Fv variants against an Algibacter acyl carrier protein

The starting design was an antibody Fv modelled against an acyl carrier protein from Algibacter. All structures were predicted, and each outcome came from comparing modelled interfaces, not from measurement.

Target: MNDIILKYIKEDLLNNEIEDDFDDSEDLLGGGILDSLGMVQLIAFVENEFKIQVGPEDMIIENFMTVGHIVNYIKGK

Starting design: VH: EVQLVESGGGLVQPGGSLRLSCAASGFTFSRDFIHWVRQAPGKGLEWVGAIWPRSGYTNYADSVKGRFTISADTSKNTAYLQMNSLRAEDTAVYYCARSDYAGVILVLDYWGQGTLVTVSS VL: DIQMTQSPSSLSASVGDRVTITCRASQVIESLVAWYQQKPGKAPKLLIYANSYLQSGVPSRFSGSGSGTDFTLTISSLQPEDFATYYCQQEHRNLYTFGQGTKVEIK

Predicted complex (target, then binder):
């Protein structure tokens, strides 16, 4: 799961145009890696890839702060 | 209650410098984004830049990049806008505003009253 | 450079009218648009975020819609307190861009 999500962010959302690598612990929104649109696109990718539904009540930073948080959220579904 | 209070506005000559302050209360200052937005007299809103105090991440509009610097002092719950090489077109009311990081979608949900900066000889 | 173009620049309407303001982004195919209200001498107030979600405390006569590059703010029944200037705003690559504003005047 971790590598799939990291690959999507780096290749699809960032178009392989980021020189500084990052891991599953980097704060995506607060670190400026993604903007709000990028976060929404990532959530949609996670829904489709892992066959889960992210309701409005789950659209909180505690679920999506880092790739590690996203993986934990998926596992709890 | 969330409050943002700008200060430090005034009259300054072209080429001069001025520092604005945004004193924040009623929320966890280090966790949320702080934005600067300006409005020239009789004109629309123009975003200037933002900081995430927790990491120090900043971003700026092209019109001010290289001249303006945003910083934060989390011990004082205060963000700053350092404006250098001021021009007449920088004359505006400067607002600070908050984005709620916890909500994922960054919008400017609370605004200060604004402080006027006039750049004139 | 992303531009947000609002239409109309100003309008006059009567209490009870349905008012529609549009906003067009110059480049982005997908956008998250927010709408703000500003009364004279006051700071802006958030109305709508993420195209269509109503901010807490905002009357339900306000609604937002749109996708792609075209976005709409609607006031279903204009009230006297809705006299204001309205701004759309988008975020793209961590940059924030406002439309030029639409002034709504009550007849």
């Amino acid at each position: 799961m971790n590598d799939i999500i990291l690959k999507y962010i780096k290749e699809d959302l960032l178009n392989n145009e980021i020189e500084d690598d990052f891991d599953d612990s980097e704060d995506l929104l607060g670190g400026g890696i993604l903007d709000s649109l990028g976060m929404v696109q990532l959530i949609a990718f996670v829904e489709n890839e892992f066959k889960i539904q992210v309701g409005p009540e789950d659209m909180i930073i505690e679920n999506f702060m880092t790739v590690g948080h996203i993986v934990n959220y998926i596992k709890g579904k | 209650e969330v409050q943002l209070v700008e200060s430090g506005g005034g009259l300054v000559q072209p080429g001069g410098s001025l520092r604005l302050s945004c004193a924040a209360s009623g929320f966890t200052f280090s966790r949320d984004f702080i934005h600067w937005v300006r409005q020239a007299p009789g004109k629309g809103l123009e975003w200037v830049g933002a900081i995430w105090p927790r990491s120090g991440y900043t971003n700026y509009a092209d019109s001010v990049k290289g001249r303006f610097t945003i910083s934060a002092d989390t011990s004082k719950n205060t963000a700053y806008l350092q404006m250098n090489s001021l021009r007449a077109e920088d004359t505006a009311v400067y607002y600070c505003a908050r984005s709620d990081y916890a909500g994922v979608i960054l919008v400017l949900d609370y605004w200060g009253q604004g402080t006027l900066v006039t750049v004139s000889s | 450079d992303i531009q947000m173009t609002q239409s109309p620049s100003s309008l006059s309407a009567s209490v009870g009218d349905r008012v529609t303001i549009t906003c067009r982004a110059s480049q982005v195919i997908e956008s998250l648009v927010a709408w703000y209200q500003q009364k004279p001498g006051k700071a802006p107030k958030l109305l709508i975020y993420a195209n269509s979600y109503l901010q807490s405390g905002v009357p339900s006569r306000f609604s937002g819609s749109g996708s792609g590059t075209d976005f709409t703010l609607t006031i279903s029944s204009l009230q006297p307190e809705d006299f204001a200037t309205y701004y759309c705003q988008q975020e793209h690559r961590n940059l924030y861009t406002f439309g030029q504003g639409t002034k709504v005047e009550i007849k």

Numbering ran sequentially along each chain. Binder residues carry HC (heavy chain) or LC (light chain), and unlabelled residues are the target's.

HC F33, HC W52, HC S55 and HC Y57 covered L29 to G32. The third HC loop reached a hydrophobic patch formed by L29, M39 and M59 to I61, while the LC sat around D35 to L37.

Variant 1 changed Y to R at HC position 101 and E to R at LC position 91. The tyrosine had hydrogen-bonded to D27 and lain against L29 and I61; the glutamate had bonded to S36 beside the like-charged D35. Predicted binding fell far below that of the start. No reliable pose emerged, suggesting that cations near these aspartates could not replace the original contacts.

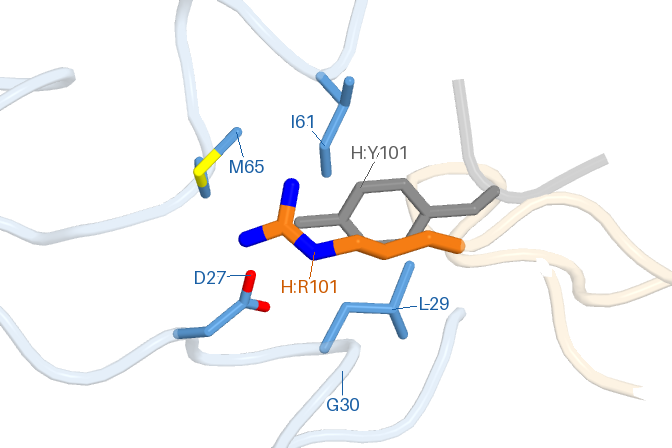
Y to R at HC position 101, laid onto the earlier pose near D27, L29 and I61, with the old side chain gray, the new orange and target residues blue. Each close-up shows one of several predicted models, with close polar atoms joined by dashes; the text goes by what most predictions agree on, which may be fewer bonds.

Variant 2 changed R to P at LC position 93, whose backbone had hydrogen-bonded to D35. This form performed worse in the model. Its placement was uncertain, perhaps because proline lacks an amide hydrogen and restricts the loop.

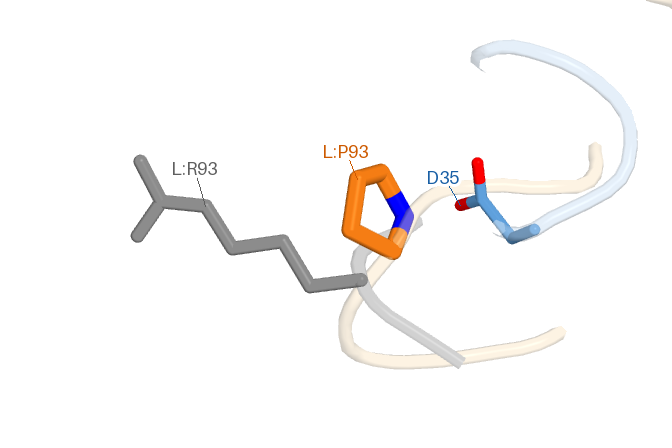
R to P at LC position 93, beside D35.

Variant 3 changed Y to L at HC position 101, E to A at LC position 91 and N to S at LC position 94. The old side chains had bonded to D27, S36 and the G32 backbone, respectively. The prediction looked like a large step backward. Docking was unresolved, plausibly because several hydrogen bonds were disturbed together.

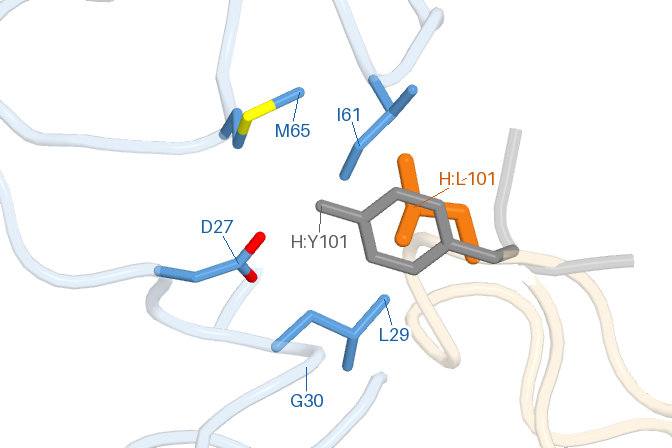
Y to L at HC position 101, laid onto the earlier pose near D27, L29 and I61.

Variant 4 tried F to W at HC position 33, which had touched L29 and G30, and V to T at HC position 104, which had rested against M39, M59 and I60. Binding dropped sharply, per the model, leaving no dependable pose. The larger ring or a hydroxyl in the hydrophobic patch could have been responsible.

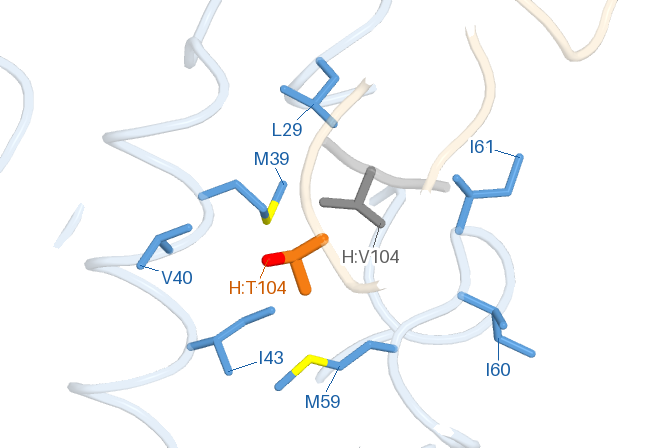
V to T at HC position 104, among M39, M59 and I60.

Variant 5 changed L to A at HC position 106, which had contacted L29 and bonded through its backbone to S36. The computed outcome was strongly negative. The complex was poorly defined, suggesting that leucine's bulk helped seat the loop.

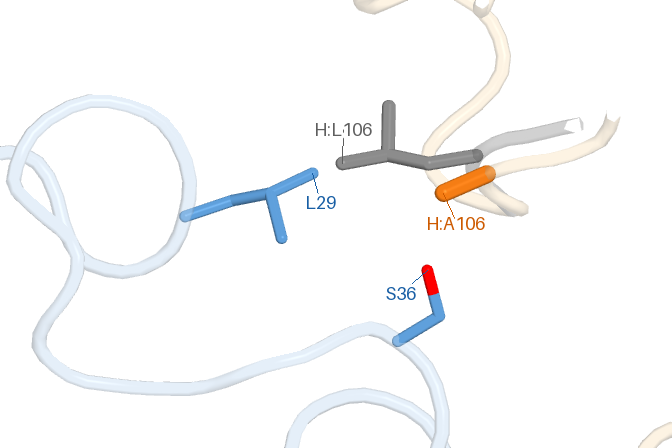
L to A at HC position 106, near L29 and S36.

Variant 6 changed W to Y at HC position 52 and Y to R at HC position 57, whose rings had covered G30 to G32. Predicted binding improved, making this the best design so far. HC Y52 still covered G30, and HC R57 hydrogen-bonded to the G31 backbone. HC Y101 gained M65, while HC F33 lost G30 and LC N94 lost D35. The new bond may have helped, but neither substitution was isolated.

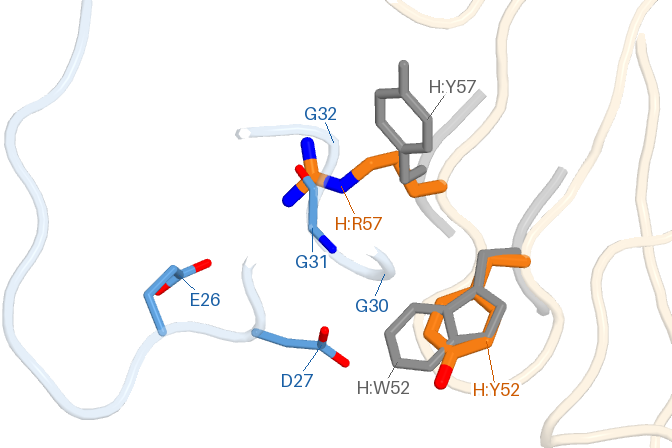
W to Y at HC position 52 and Y to R at HC position 57, along G30 to G32.

Variant 7 changed L to K at HC position 106 (against L29), E to D at LC position 30 (touching L37 and bonded to Q41) and N to H at LC position 94 (bonded to G32). It was predicted to bind less tightly than the best design so far. HC K106 kept its contacts and LC H94 added L34 and D35, but the shorter LC D30 missed Q41. HC V104 and LC E91 each lost a bond to S36, and the losses probably outweighed the added packing.

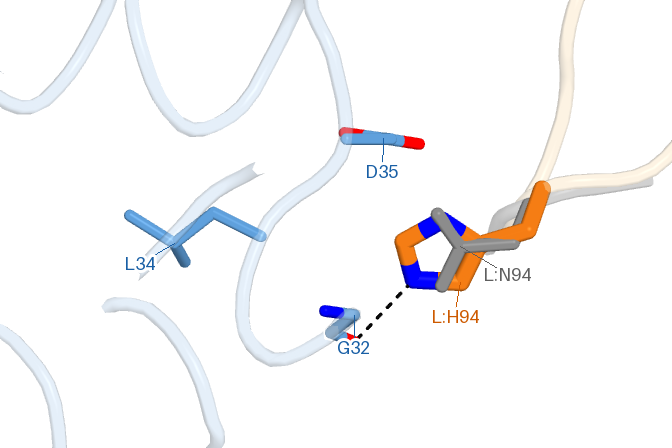
N to H at LC position 94, near G32, L34 and D35.

Variant 8 changed A to T at HC position 102 (backbone-paired with I61), I to V at HC position 105 (grazing S36 and V40) and L to S at LC position 32 (against S36 and L37). It performed far worse in the model. Lost hydrophobic cover was one possible cause, though no trustworthy pose was available to check.

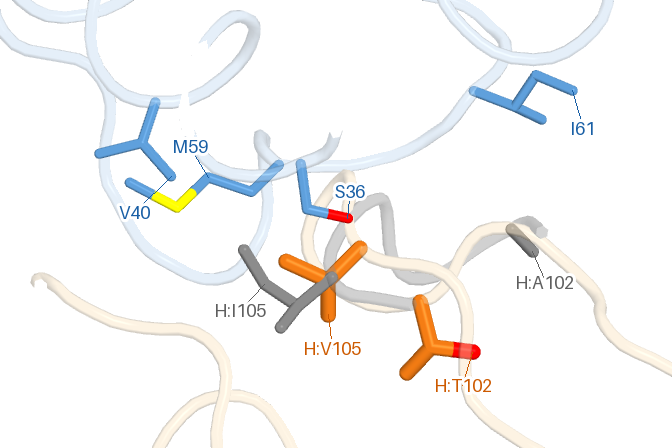
A to T at HC position 102 and I to V at HC position 105, near S36, V40 and I61.

Variant 9 changed L to G at HC position 106, previously against L29, and R to K at LC position 93, previously backbone-bonded to D35. Computationally, it looked like a major setback. Its unsettled pose echoed variant 5, again implicating the missing leucine side chain.

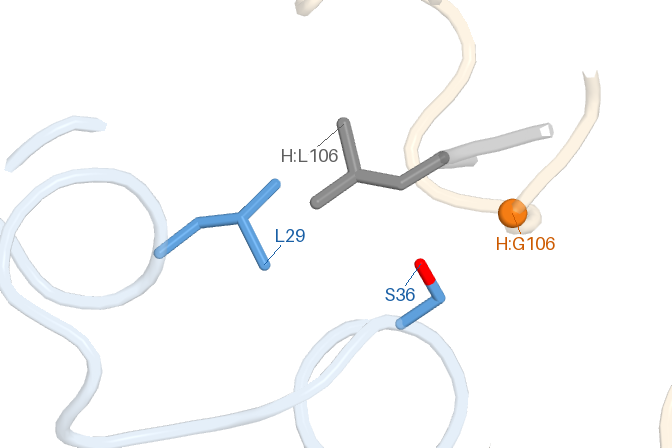
L to G at HC position 106, near L29 and S36.

Variant 10 tried R to Q at HC position 54 (grazing M65), R to M at HC position 57 (bonded to G31) and D to E at HC position 100 (without lasting contact). Modelled binding rose, and all three were carried forward. Only HC M57 among them touched the target, at G31 and G32. HC S55 regained its bond to G30, and packing grew at D27 and S36, so the loops may have settled more closely.

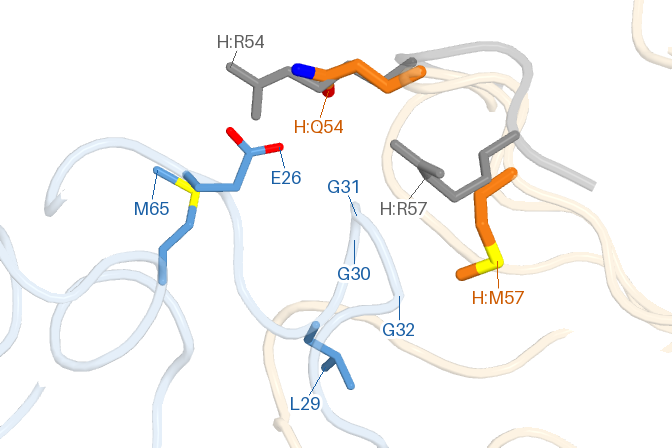
R to M at HC position 57 and R to Q at HC position 54, near G31, G32 and M65.

Variant 11 changed Y to N at HC position 101, which had met D27, L29, I61 and M65, and N to Y at LC position 94, which had bonded to G32. The computed result was heavily negative, with no clear docking. Lost aromatic packing or crowding near G32 could have explained it.

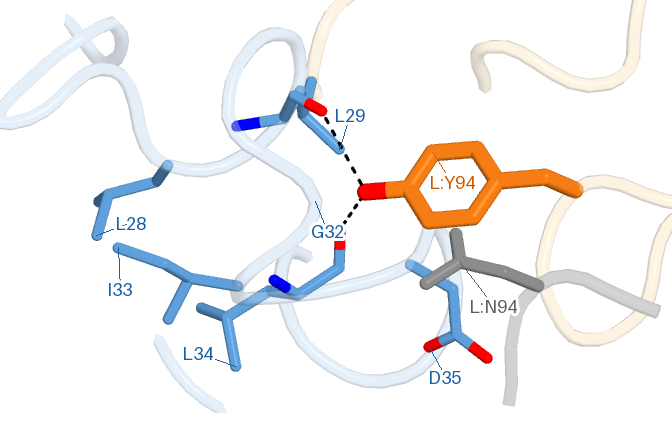
N to Y at LC position 94, near G32 to D35.

Variant 12 changed V to W at HC position 104 (against M39, I60 and I61) and R to Y at LC position 93 (backbone-bonded to D35). Predicted binding was severely impaired. LC Y93 kept its bond, and HC W104 reached I43, M59 and F64 but left M39 and I60. HC A102 lost its backbone bond to I61, suggesting that the indole displaced the loop.

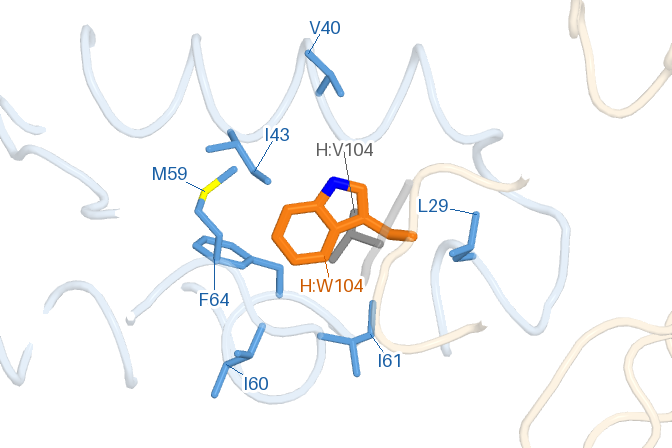
V to W at HC position 104, among I43, M59, I61 and F64.

Variant 13 changed M to Y at HC position 57, which had lain over G31 and G32. Taken alone, this reversion was predicted to tighten binding, and it was kept. The tyrosine covered the same glycines, and HC F33 recovered G30. A flat ring probably suited this exposed backbone better than flexible methionine.

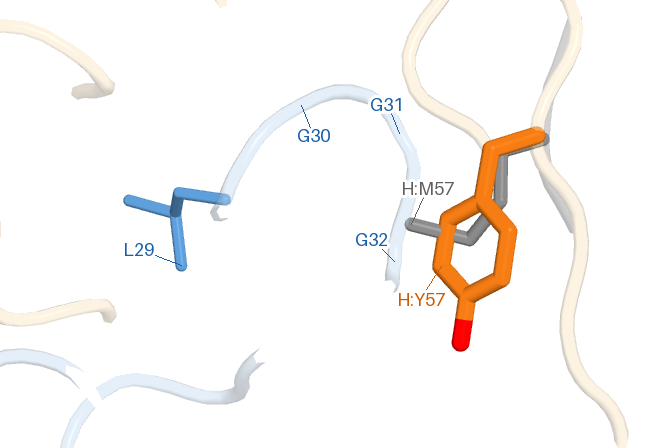
M to Y at HC position 57, beside G31 and G32.

Variant 14 changed Y to W at HC position 52 (over G30), G to Q at HC position 103 (brushing M59) and L to A at HC position 106 (against L29). Its modelled performance was far worse than the best design so far. No pose was convincing; given variant 5, the alanine may have been enough to cause this.

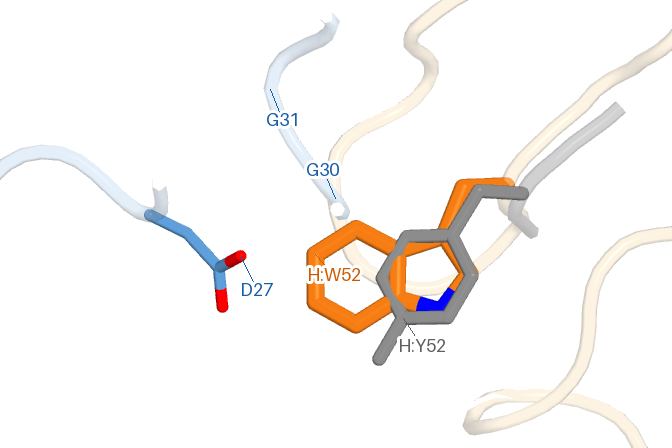
Y to W at HC position 52, near D27, G30 and G31.

Variant 15 changed S to A at HC position 99, which had made no persistent target contact. The prediction looked like a step backward. The alanine also stayed off the target, while LC E91 lost a bond to the L37 backbone, hinting at an indirect effect.

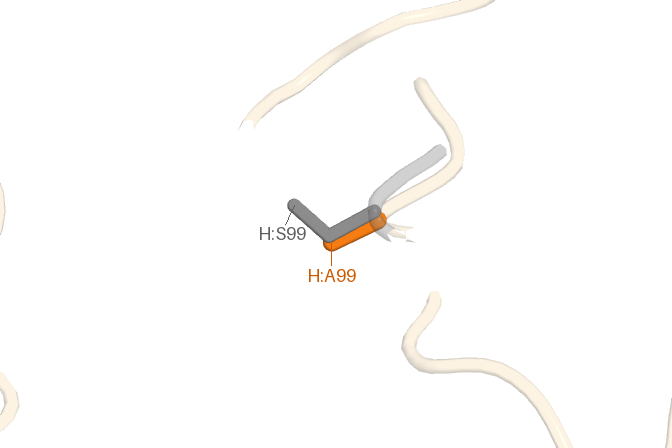
S to A at HC position 99, with no target residue close enough to draw.

Variant 16 tried Y to M at HC position 101 (meeting D27, L29, I61 and M65), G to K at HC position 103 (brushing M59) and L to V at LC position 32 (against S36 and L37). Predicted binding fell steeply. HC K103 still only brushed M59, HC M101 lost D27 and M65, LC V32 lost S36, and LC E91 lost its L37 bond. These losses probably added up.

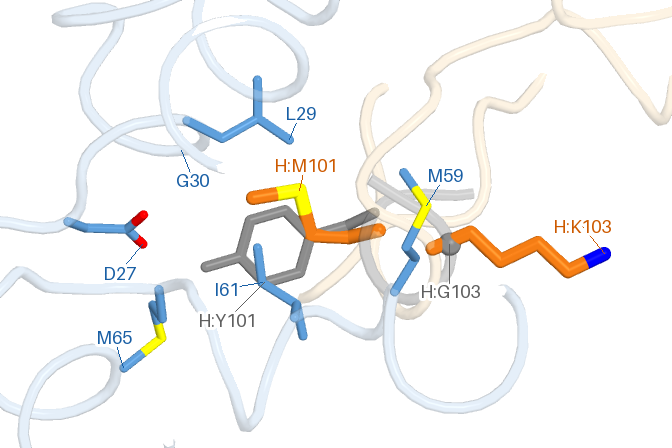
Y to M at HC position 101 and G to K at HC position 103, near D27, L29, M59 and I61.

Variant 17 changed D to S at HC position 32, S to A at HC position 99 and I to K at LC position 29, none previously in steady contact. The computed outcome was positive, and all three were kept. They remained off the target, but HC G103 paired with the I61 backbone and HC V104 gained I43 and M59, while HC Y101 released D27 and M65. The loop apparently shifted toward the hydrophobic patch. The contacts did not explain why HC A99 was unfavorable alone yet acceptable here.

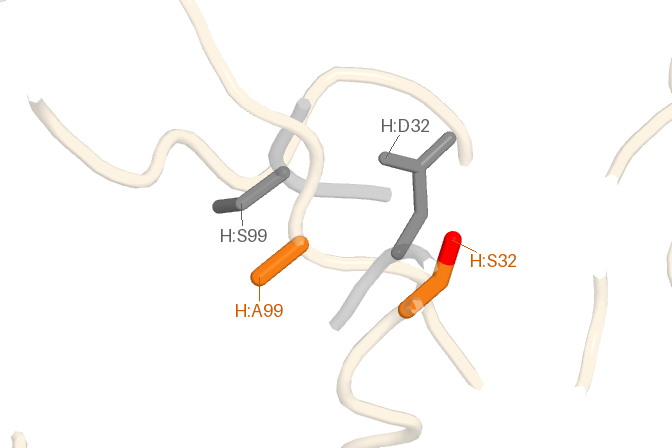
D to S at HC position 32 and S to A at HC position 99, with no target residue close enough to draw.

Variant 17 was the best overall, with a confidently modelled interface and far better predicted binding than the start. It carried HC S32, HC Y52, HC Q54, HC A99, HC E100 and LC K29.

Final design: VH: EVQLVESGGGLVQPGGSLRLSCAASGFTFSRSFIHWVRQAPGKGLEWVGAIYPQSGYTNYADSVKGRFTISADTSKNTAYLQMNSLRAEDTAVYYCARAEYAGVILVLDYWGQGTLVTVSS VL: DIQMTQSPSSLSASVGDRVTITCRASQVKESLVAWYQQKPGKAPKLLIYANSYLQSGVPSRFSGSGSGTDFTLTISSLQPEDFATYYCQQEHRNLYTFGQGTKVEIK

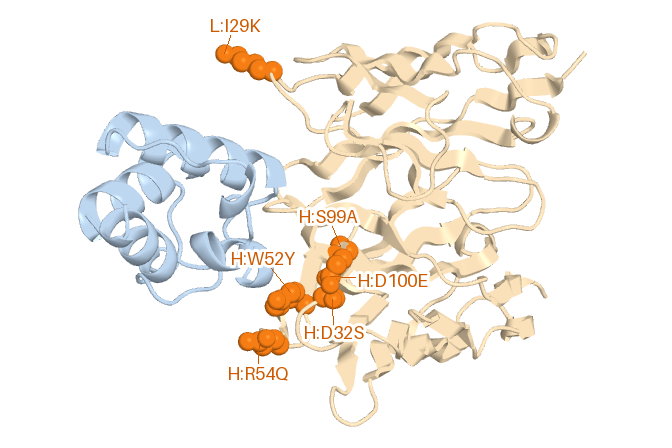
The final complex, with the target pale blue, the binder pale orange and side chains differing from the start as orange spheres.

The predictions favored aromatic rings over L29 to G32, supplied by HC F33, HC Y52 and HC Y57. On the hydrophobic patch they favored tyrosine at HC 101, compact valine at HC 104 and leucine's bulk at HC 106, with LC L32 covering L37 nearby. Hydrogen bonds ran from HC S55, HC G103 and LC N94 to the target backbone, and from LC E30 to Q41. LC R93 held D35 through its backbone and formed a salt bridge with E17.

They disfavored truncating HC 106 or placing proline at LC 93. Every variant replacing HC Y101, HC V104 or LC E91 also fared far worse, though always alongside other substitutions. Predicted gains came from keeping that core while adjusting the second HC loop and residues outside the contact surface.